# Antibody Fv design against a bacterial Trm112 family protein

Target (residues unprefixed): MRCPVAVRYTDREDPGRLRLVKDSWLVCDDSQYKYPIRDGIPVMLPEEGEKWKDVAEDDLPVPPPPESSS

Starting Fv (heavy chain H: and light chain L:, each numbered sequentially): VH: EVKLEESGAELVRPGASVTLSCAASGYPFASGPMHWVKQPPVGGLEWIGTLAANRGEIAYNQNFKGRATLTADKSSSTAYMELRSLTSEDSAVYYCTRPGLGRDSSGSVYAKFYWGQGTSVTVSS VL: DIQMTQSPSSLSASLGGKVTITCQSSQDISIFLGWYQHKPGKGPRLLIHYIDKLLPDIPSRFSGSGSGRDYSFSISNLEPEDTATYYCLQDYSYPWTFGAGTKLELK

Structure prediction before any mutation:
């Protein structure tokens, strides 16, 4: 399971590693993208990662909020 | 400042080969794979292929199968594309482009594609 | 291969006006749709990434949107330097494919 953005924009070996944070988020240190885990399911969508990329890791809400309507 | 500097114009005969270079400097925080793109004199842009030299990952457009070879010299931060068995159909401007992630002054990550200025290749008999 | 159908092929517009260019993808491309400006003698310049995200230093008069497989790109308050050819690009899957381009001229 890898960050979908990191593999596109970095050429390092083993890109896009994810850390479990607060038992509710998958955080990619290569991109700053954060992906919520909703109802036990990681939401590995680039648009979710982009939405949360500027939120500091310590400020990530628990539980992750439901997805806003588009 | 990130720059991609491409090699100079080439005039070559049909059937010959050419090697184009793309030197990178001022790398963004997360440099991406190098891609190559063709702009023929008439028509739009066509992707040739990509090389992620640090991962050893490579892909080619089937239209260039067996005629294009992408390589890199990591010590000089230079990517290369060799095109073989040239025909007049290969006369075009060739670009290198690299996606990457940078940080602004607030530490926010953003994505950007960096492009070279293009190398003109003319294949004439 | 994913086909990107771009229209129109050319536009002529007045200073201060607005134009809209469209692309349609033949398959789902997630958010991986960009818009490029290309002027003769220069490399393409990325204006909009991920459908609607303006790059730093790109004026807000440029905009993008998308729904389903239909994508739009608009320039408002047209300025003379906006004379260029504009392309959409999908980078969802290899091979990357571009729209055929839209040549914009100001009158």
């Amino acid at each position: 399971m890898r960050c979908p953005v990191a593999v596109r924009y970095t050429d390092r070996e083993d890109p896009g590693r994810l850390r479990l944070v607060k038992d509710s988020w998958l955080v990619c240190d290569d991109s700053q993208y954060k992906y919520p885990i909703r109802d036990g399911i990681p939401v590995m969508l680039p648009e979710e990662g982009e939405k949360w990329k500027d939120v500091a890791e310590d400020d990530l809400p628990v539980p992750p909020p439901p997805e806003s309507s588009s | 400042e990130v720059k991609l500097e491409e090699s100079g114009a080439e005039l070559v005969r049909p059937g010959a080969s050419v090697t184009l270079s793309c030197a990178a400097s001022g790398y963004p925080f997360a440099s991406g794979p190098m891609h190559w793109v063709k702009q023929p004199p008439v028509g739009g842009l066509e992707w040739i292929g990509t090389l992620a030299a640090n991962r050893g990952e490579i892909a080619y457009n089937q239209n260039f199968k067996g005629r294009a070879t992408l390589t890199a010299d990591k010590s000089s931060s230079t990517a290369y594309m060799e095109l073989r068995s040239l025909t007049s159909e290969d006369s075009a401007v060739y670009y290198c482009t690299r996606p990457g992630l940078g940080r602004d002054s607030s530490g926010s990550v953003y994505a950007k594609f960096y492009w070279g200025q293009g190398t003109s290749v003319t294949v004439s008999s | 291969d994913i086909q990107m159908t771009q229209s129109p092929s050319s536009l002529s517009a007045s200073l201060g006006g607005k134009v809209t260019i469209t692309c349609q993808s033949s398959q789902d491309i997630s958010i991986f749709l960009g818009w490029y400006q290309h002027k003769p003698g220069k490399g393409p310049r990325l204006l909009i990434h991920y459908i609607d995200k303006l790059l730093p230093d790109i004026p807000s008069r440029f905009s993008g949107s998308g729904s389903g497989r239909d994508y739009s790109f608009s320039i408002s308050n047209l300025e003379p330097e906006d004379t260029a050819t504009y392309y959409c690009l999908q980078d969802y899957s290899y091979p990357w494919t571009f729209g055929a381009g839209t040549k914009l001229e100001l009158k």

All structures and effects on binding here were computed predictions, not measurements.

## H: proline 33 to isoleucine, L: isoleucine 31 to serine

This mutant plainly reduced predicted binding relative to the parent sequence, and could not be placed reliably. H:Pro33 in CDR-H1 had only grazed Arg8, Thr10 and Asp11, while L:Ile31 in CDR-L1 had packed against Pro46 and Glu47. Losing proline's rigidity or isoleucine's nonpolar surface may have been responsible.

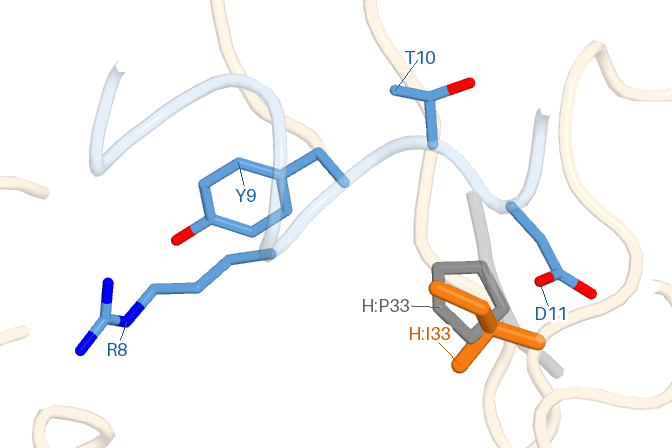
H: proline 33 to isoleucine near Arg8, Tyr9, Thr10 and Asp11, with the old side chain gray, the new orange and target residues blue. Here and below, any dashes link polar atoms that lie close in one sampled model; the discussion ignores those that don't recur across predictions.

## H: asparagine 54 to serine, H: serine 108 to tyrosine

Introduced together, these swaps were a large predicted setback, leaving the binding mode uncertain. H:Asn54 in CDR-H2 had rested against Asp11 and bonded to it through its backbone. H:Ser108 in CDR-H3 had hydrogen-bonded to Lys53 and Asp54, which tyrosine was perhaps too long to do.

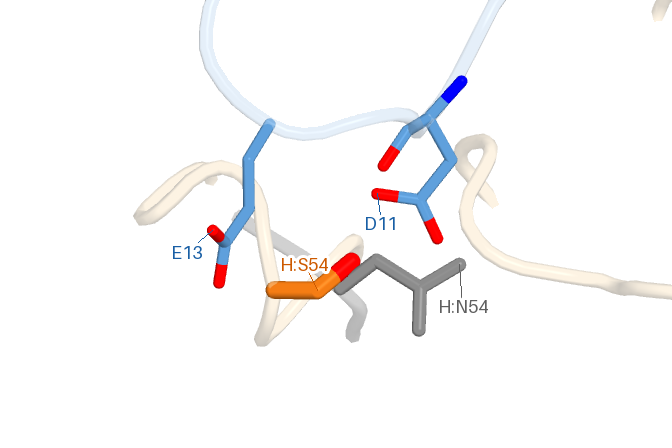
H: asparagine 54 to serine, overlaid on the parent pose near Asp11 and Glu13.

## H: alanine 30 to tryptophan, H: alanine 52 to tyrosine

The binder bearing these swaps was predicted to stick about as well as the parent sequence. Both alanines had been peripheral. H:Trp30 merely brushed Asp11 and Arg12, whereas H:Tyr52 packed against Asp11 and hydrogen-bonded to the Arg8 backbone. Those contacts brought no evident gain, and neither swap was kept.

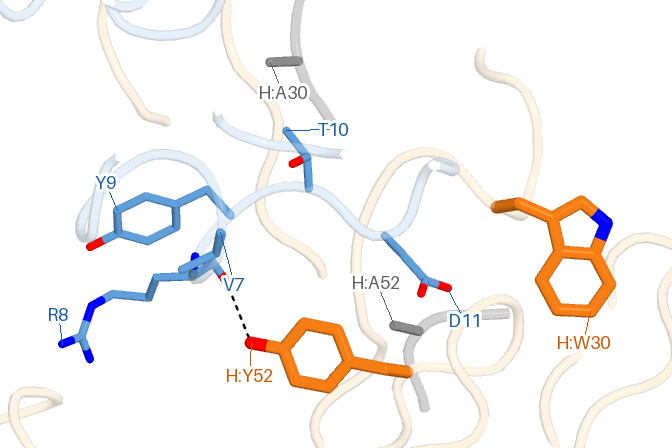
H: alanine 52 to tyrosine and H: alanine 30 to tryptophan beside target residues Val7 through Asp11.

## H: glycine 100 to serine, H: leucine 101 to isoleucine

These CDR-H3 swaps left the modelled binder about as sticky as its parent. H:Ser100 still skimmed Tyr9, and H:Ile101 preserved leucine's hydrophobic packing against it. H:Arg55 gained contact with Glu13, but the H:Gly107 bond to Gln32 and the L:Tyr50 packing against Tyr9 disappeared. The parent sequence stayed.

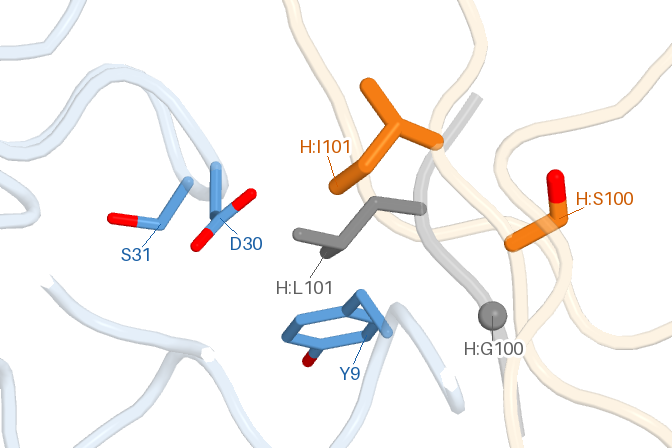
H: leucine 101 to isoleucine and H: glycine 100 to serine near Tyr9, Asp30 and Ser31.

## H: proline 99 to tryptophan, H: leucine 101 to tyrosine, L: phenylalanine 32 to glutamate, L: aspartate 91 to tyrosine

With these swaps, binding was expected to be far poorer, and no dependable complex emerged. H:Pro99 and H:Leu101 had cradled Tyr9, L:Phe32 had covered Arg8 and Pro46, and the L:Asp91 backbone had bonded to Arg8. The added rings may have overfilled the Tyr9 pocket, while glutamate replaced nonpolar surface with charge.

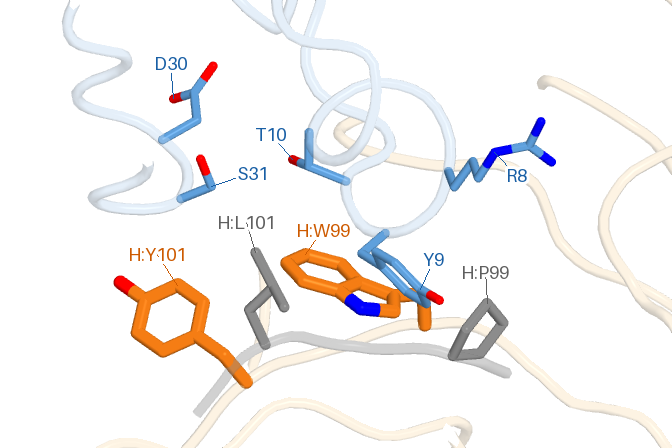
H: leucine 101 to tyrosine and H: proline 99 to tryptophan, overlaid on the parent pose around Tyr9.

## L: serine 30 to isoleucine, L: tyrosine 92 to glutamate

This pair seemed to leave predicted affinity intact and was not kept. L:Ile30 lost serine's faint contact with Pro46 and Glu47. L:Glu92 in CDR-L3 still bonded to Arg8 through its backbone, which needs no aromatic ring. Elsewhere, the H:Gly107–Gln32 and L:Tyr50–Tyr9 hydrogen bonds and the H:Val109–Ser31 packing lapsed.

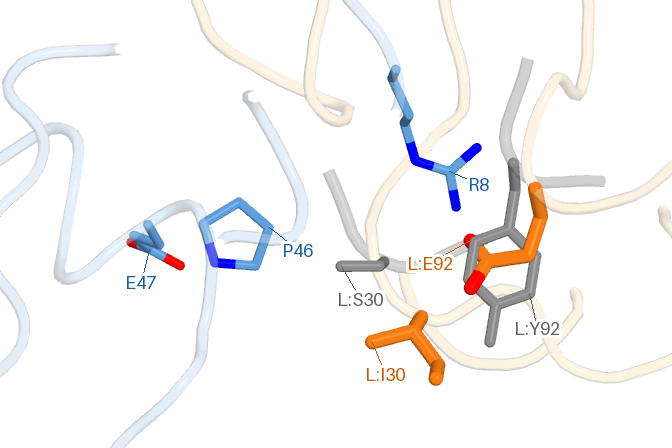
L: tyrosine 92 to glutamate and L: serine 30 to isoleucine near Arg8, Pro46 and Glu47.

## H: glycine 32 to phenylalanine, H: arginine 103 to leucine

These swaps sharply reduced predicted binding and left the pose unresolved. H:Gly32 had formed a backbone-to-backbone hydrogen bond with Tyr9, a close approach that a ring could obstruct. H:Arg103 had only grazed Gln32, making the glycine swap the likelier cause.

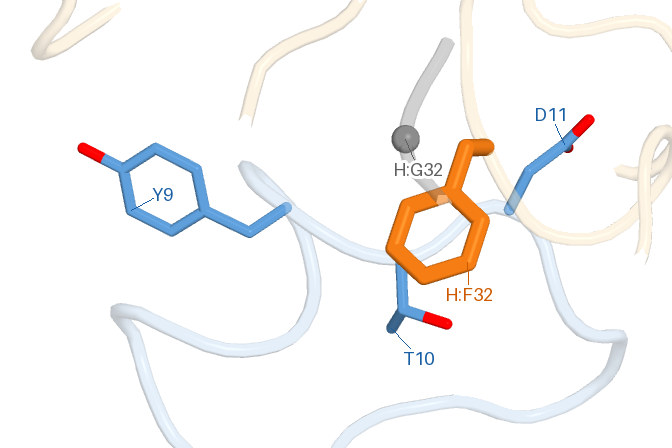
H: glycine 32 to phenylalanine, overlaid on the parent pose beside Tyr9, Thr10 and Asp11.

## H: serine 31 to threonine, H: arginine 55 to leucine, H: arginine 103 to serine, L: phenylalanine 32 to histidine

This combination was a major setback for modelled binding, with no trustworthy structure. H:Arg55 had hydrogen-bonded to the Val7 and Thr10 backbones and packed against Asp11 and Pro15; leucine's side chain cannot make such bonds. The mutant also altered H:Ser31, backbone-paired with Asp11, the peripheral H:Arg103, and the L:Phe32 ring over Arg8 and Pro46, so no single cause could be assigned.

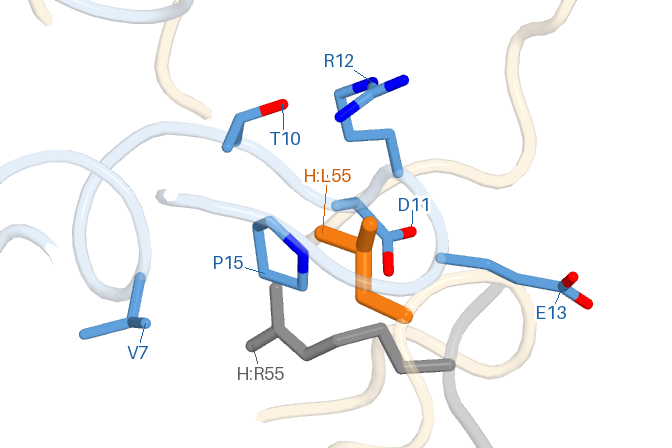
H: arginine 55 to leucine, overlaid on the parent pose near Val7, Thr10, Asp11 and Pro15.

## H: glycine 32 to leucine, H: leucine 101 to glycine, H: serine 108 to arginine, L: tyrosine 50 to glycine

The binder bearing these swaps was predicted to stick far worse than the parent sequence, without a settled orientation. The new glycines removed side chains that had enclosed Tyr9, including the hydrogen-bonding L:Tyr50 in CDR-L2. H:Leu32 may have crowded the Tyr9 backbone, and H:Arg108 may have repelled Lys53.

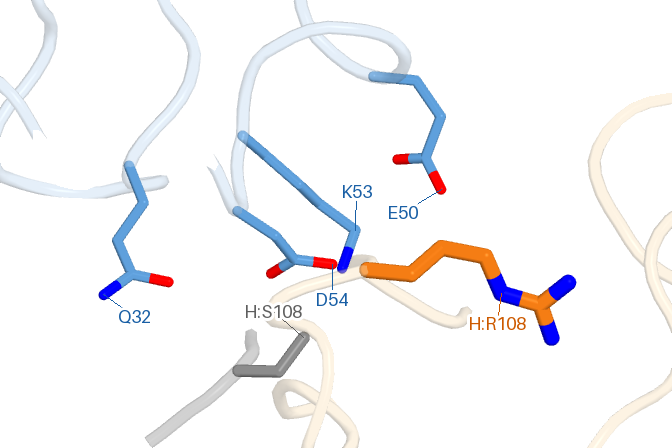
H: serine 108 to arginine, overlaid on the parent pose near Gln32, Glu50, Lys53 and Asp54.

## H: alanine 52 to lysine, H: valine 109 to tryptophan, L: tyrosine 50 to aspartate, L: tyrosine 92 to arginine

These swaps rendered the modelled binder much less sticky, and its placement was unreliable. H:Val109 had nestled against Ser31 and Gln32, with backbone bonds to Gln32 and Lys53, where tryptophan may not have fitted. L:Asp50 removed a ring from Tyr9, and L:Arg92 risked repelling Arg8. H:Lys52 replaced only a marginal Asp11 contact.

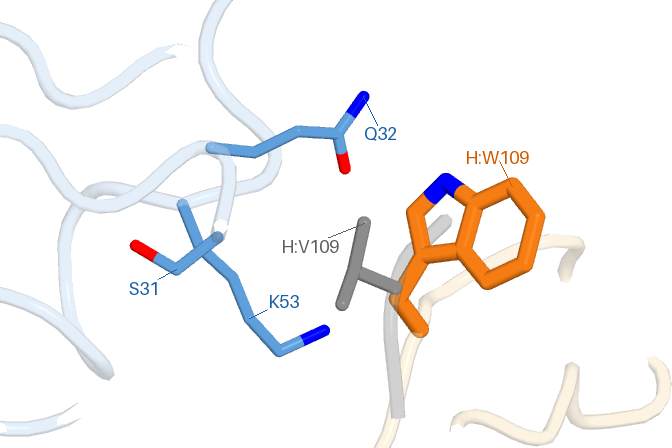
H: valine 109 to tryptophan, overlaid on the parent pose near Ser31, Gln32 and Lys53.

## H: alanine 30 to arginine, L: tyrosine 92 to glutamate

With this pair, binding was expected to be better, and the mutant became the parent sequence. Where alanine had grazed Tyr9 and Thr10, H:Arg30 packed against Thr10 and hydrogen-bonded to the Asp29 and Asp30 backbones. L:Glu92 kept the backbone bond to Arg8, while H:Gly107 lost its bond to Gln32. Since L:Glu92 had appeared in a neutral mutant, arginine's reach into the acidic loop was the likelier benefit.

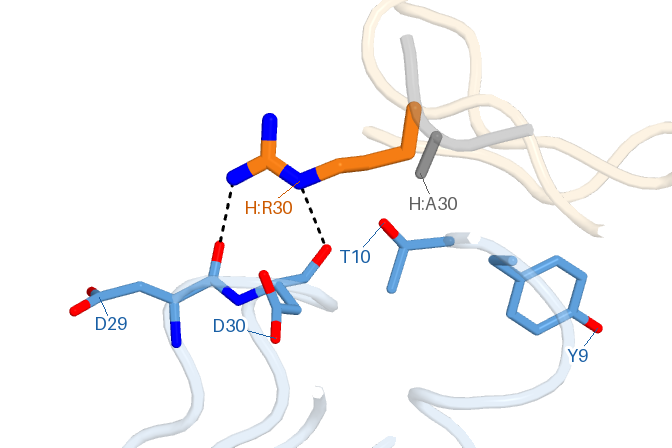
H: alanine 30 to arginine near Tyr9, Thr10, Asp29 and Asp30.

## H: glycine 102 to serine, L: isoleucine 31 to phenylalanine

These swaps seemed to enhance predicted affinity, and both were carried forward. L:Phe31 retained the packing against Pro46 and Glu47 and also reached Val5, suggesting that a broader nonpolar face suited these helices. H:Ser102, like glycine, made no lasting contact. H:Arg55 gained a backbone bond to Asp11, although H:Arg30 now lay near the like-charged Arg12.

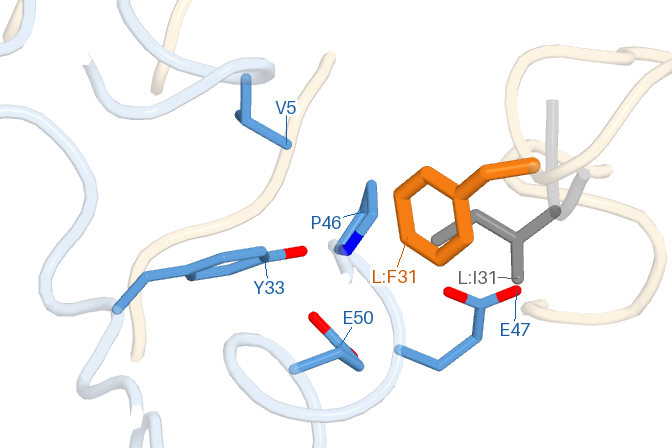
L: isoleucine 31 to phenylalanine near Val5, Tyr33, Pro46, Glu47 and Glu50.

## L: lysine 53 to valine, L: aspartate 91 to lysine

This mutant greatly reduced predicted binding and yielded no credible pose. L:Lys53 had lain against Glu50, and valine lacked its reach and complementary charge. L:Asp91 had hydrogen-bonded to Tyr9 and, through its backbone, to Arg8. Reversing its charge beside that arginine was plausibly costly.

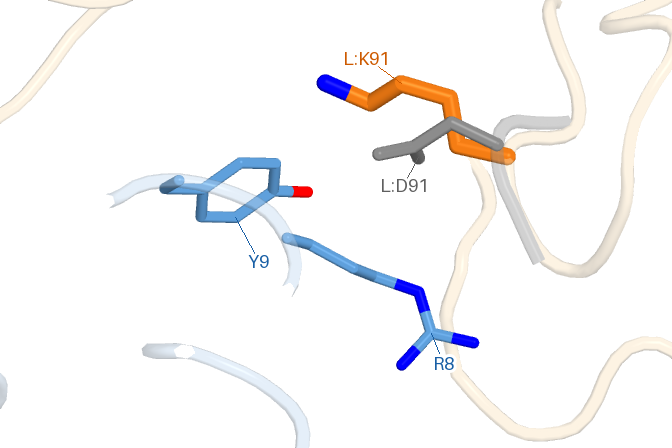
L: aspartate 91 to lysine, overlaid on the parent pose beside Arg8 and Tyr9.

## H: serine 31 to asparagine, L: phenylalanine 32 to serine

Introduced into the parent sequence, this pair was a large predicted setback. H:Asn31 preserved the backbone pairing with Asp11. L:Ser32, however, traded packing across Pro4, Val5, Arg8, Tyr9 and Pro46 for hydrogen bonding to Arg8, probably a poor exchange. The H:Arg55–Asp11 and H:Val109–Gln32 backbone bonds also went, as did L:Tyr50 packing against Tyr9.

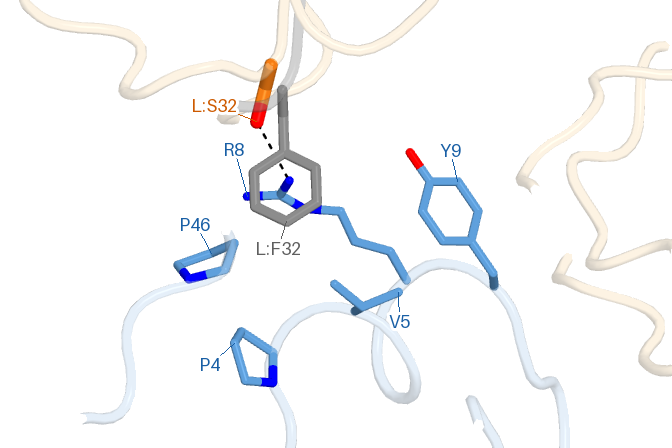
L: phenylalanine 32 to serine near Pro4, Val5, Arg8, Tyr9 and Pro46.

## H: proline 28 to alanine, H: phenylalanine 29 to tyrosine, L: isoleucine 29 to asparagine, L: tyrosine 94 to aspartate

The binder bearing these swaps was predicted to stick better and became the parent sequence. H:Phe29 had only brushed Asp29 and Asp30, but H:Tyr29, with its added hydroxyl, hydrogen-bonded to their backbones and packed against Asp30. The other positions made no persistent target contact before or after, so tyrosine was the probable contributor, though it was not tested alone.

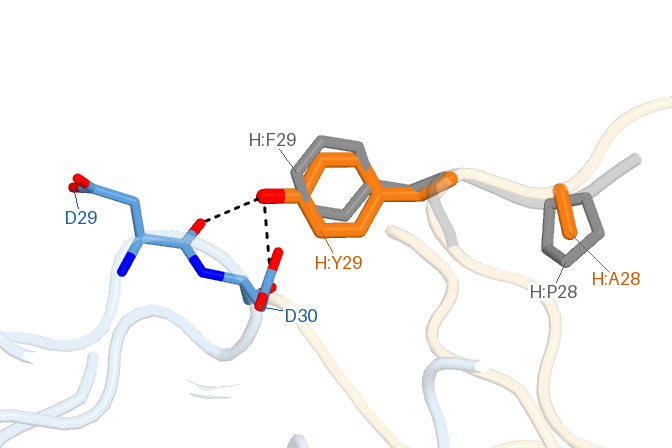
H: phenylalanine 29 to tyrosine and H: proline 28 to alanine near Asp29 and Asp30.

## L: phenylalanine 31 to tryptophan, L: phenylalanine 32 to lysine

These CDR-L1 swaps rendered the modelled binder far less sticky than its parent. L:Trp31 packed against Pro4 and Pro46 but left Glu47 and Glu50. L:Lys32 lost all of phenylalanine's packing, perhaps repelled by Arg8. L:Tyr50 packing and the L:Asp91 hydrogen bond no longer held Tyr9, and a new L:Lys53–Glu47 salt bridge apparently did not compensate.

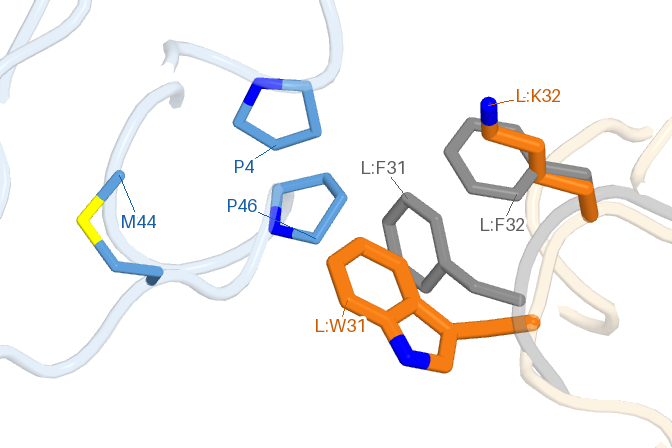
L: phenylalanine 32 to lysine and L: phenylalanine 31 to tryptophan near Pro4, Met44 and Pro46, with the parent overlaid on the mutant pose.

## The resulting design and the target's preferences

The best design was predicted to bind far better than the start, with a confidently modelled interface. It carried the swaps to H:Ala28, H:Tyr29, H:Arg30, H:Ser102, L:Asn29, L:Phe31, L:Glu92 and L:Asp94.

Final Fv: VH: EVKLEESGAELVRPGASVTLSCAASGYAYRSGPMHWVKQPPVGGLEWIGTLAANRGEIAYNQNFKGRATLTADKSSSTAYMELRSLTSEDSAVYYCTRPGLSRDSSGSVYAKFYWGQGTSVTVSS VL: DIQMTQSPSSLSASLGGKVTITCQSSQDNSFFLGWYQHKPGKGPRLLIHYIDKLLPDIPSRFSGSGSGRDYSFSISNLEPEDTATYYCLQDESDPWTFGAGTKLELK

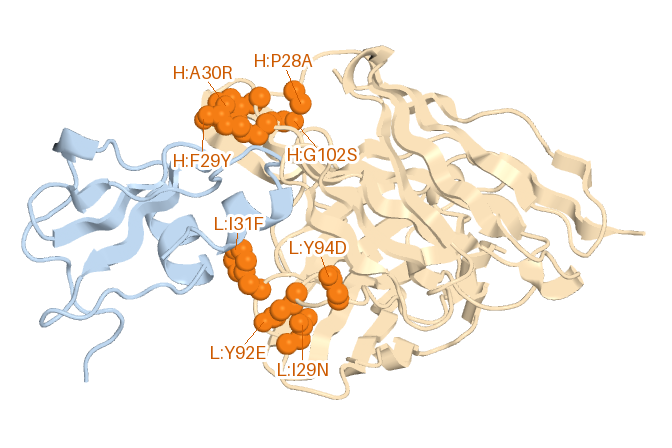
The final complex, with the target pale blue, the binder pale orange and changed side chains as orange spheres.

The predictions favored enclosing Tyr9 with nonpolar or aromatic side chains at H:Pro99, H:Leu101, H:Ala111, H:Phe113 and L:Tyr50, with hydrogen bonds from L:His49 and L:Asp91. The helical surface around Val5 and Pro46 suited phenylalanines at L:31 and L:32. The Thr10–Asp11 loop was held by backbone bonds from CDR-H1 and CDR-H2 and the long polar side chain of H:Arg55. Compact H:Ser108 and H:Val109 fitted the region around Gln32, Lys53 and Asp54. The Asp29–Asp30 loop favored far-reaching hydrogen-bond donors, H:Tyr29 and H:Arg30, the latter ending in a salt bridge with Asp30.

Although the swaps were never tested singly, the predictions argued against bulk at H:32, H:99, H:108 or H:109, stripping side chains from around Tyr9, positive charge beside Arg8, and polar replacements for L:Phe32.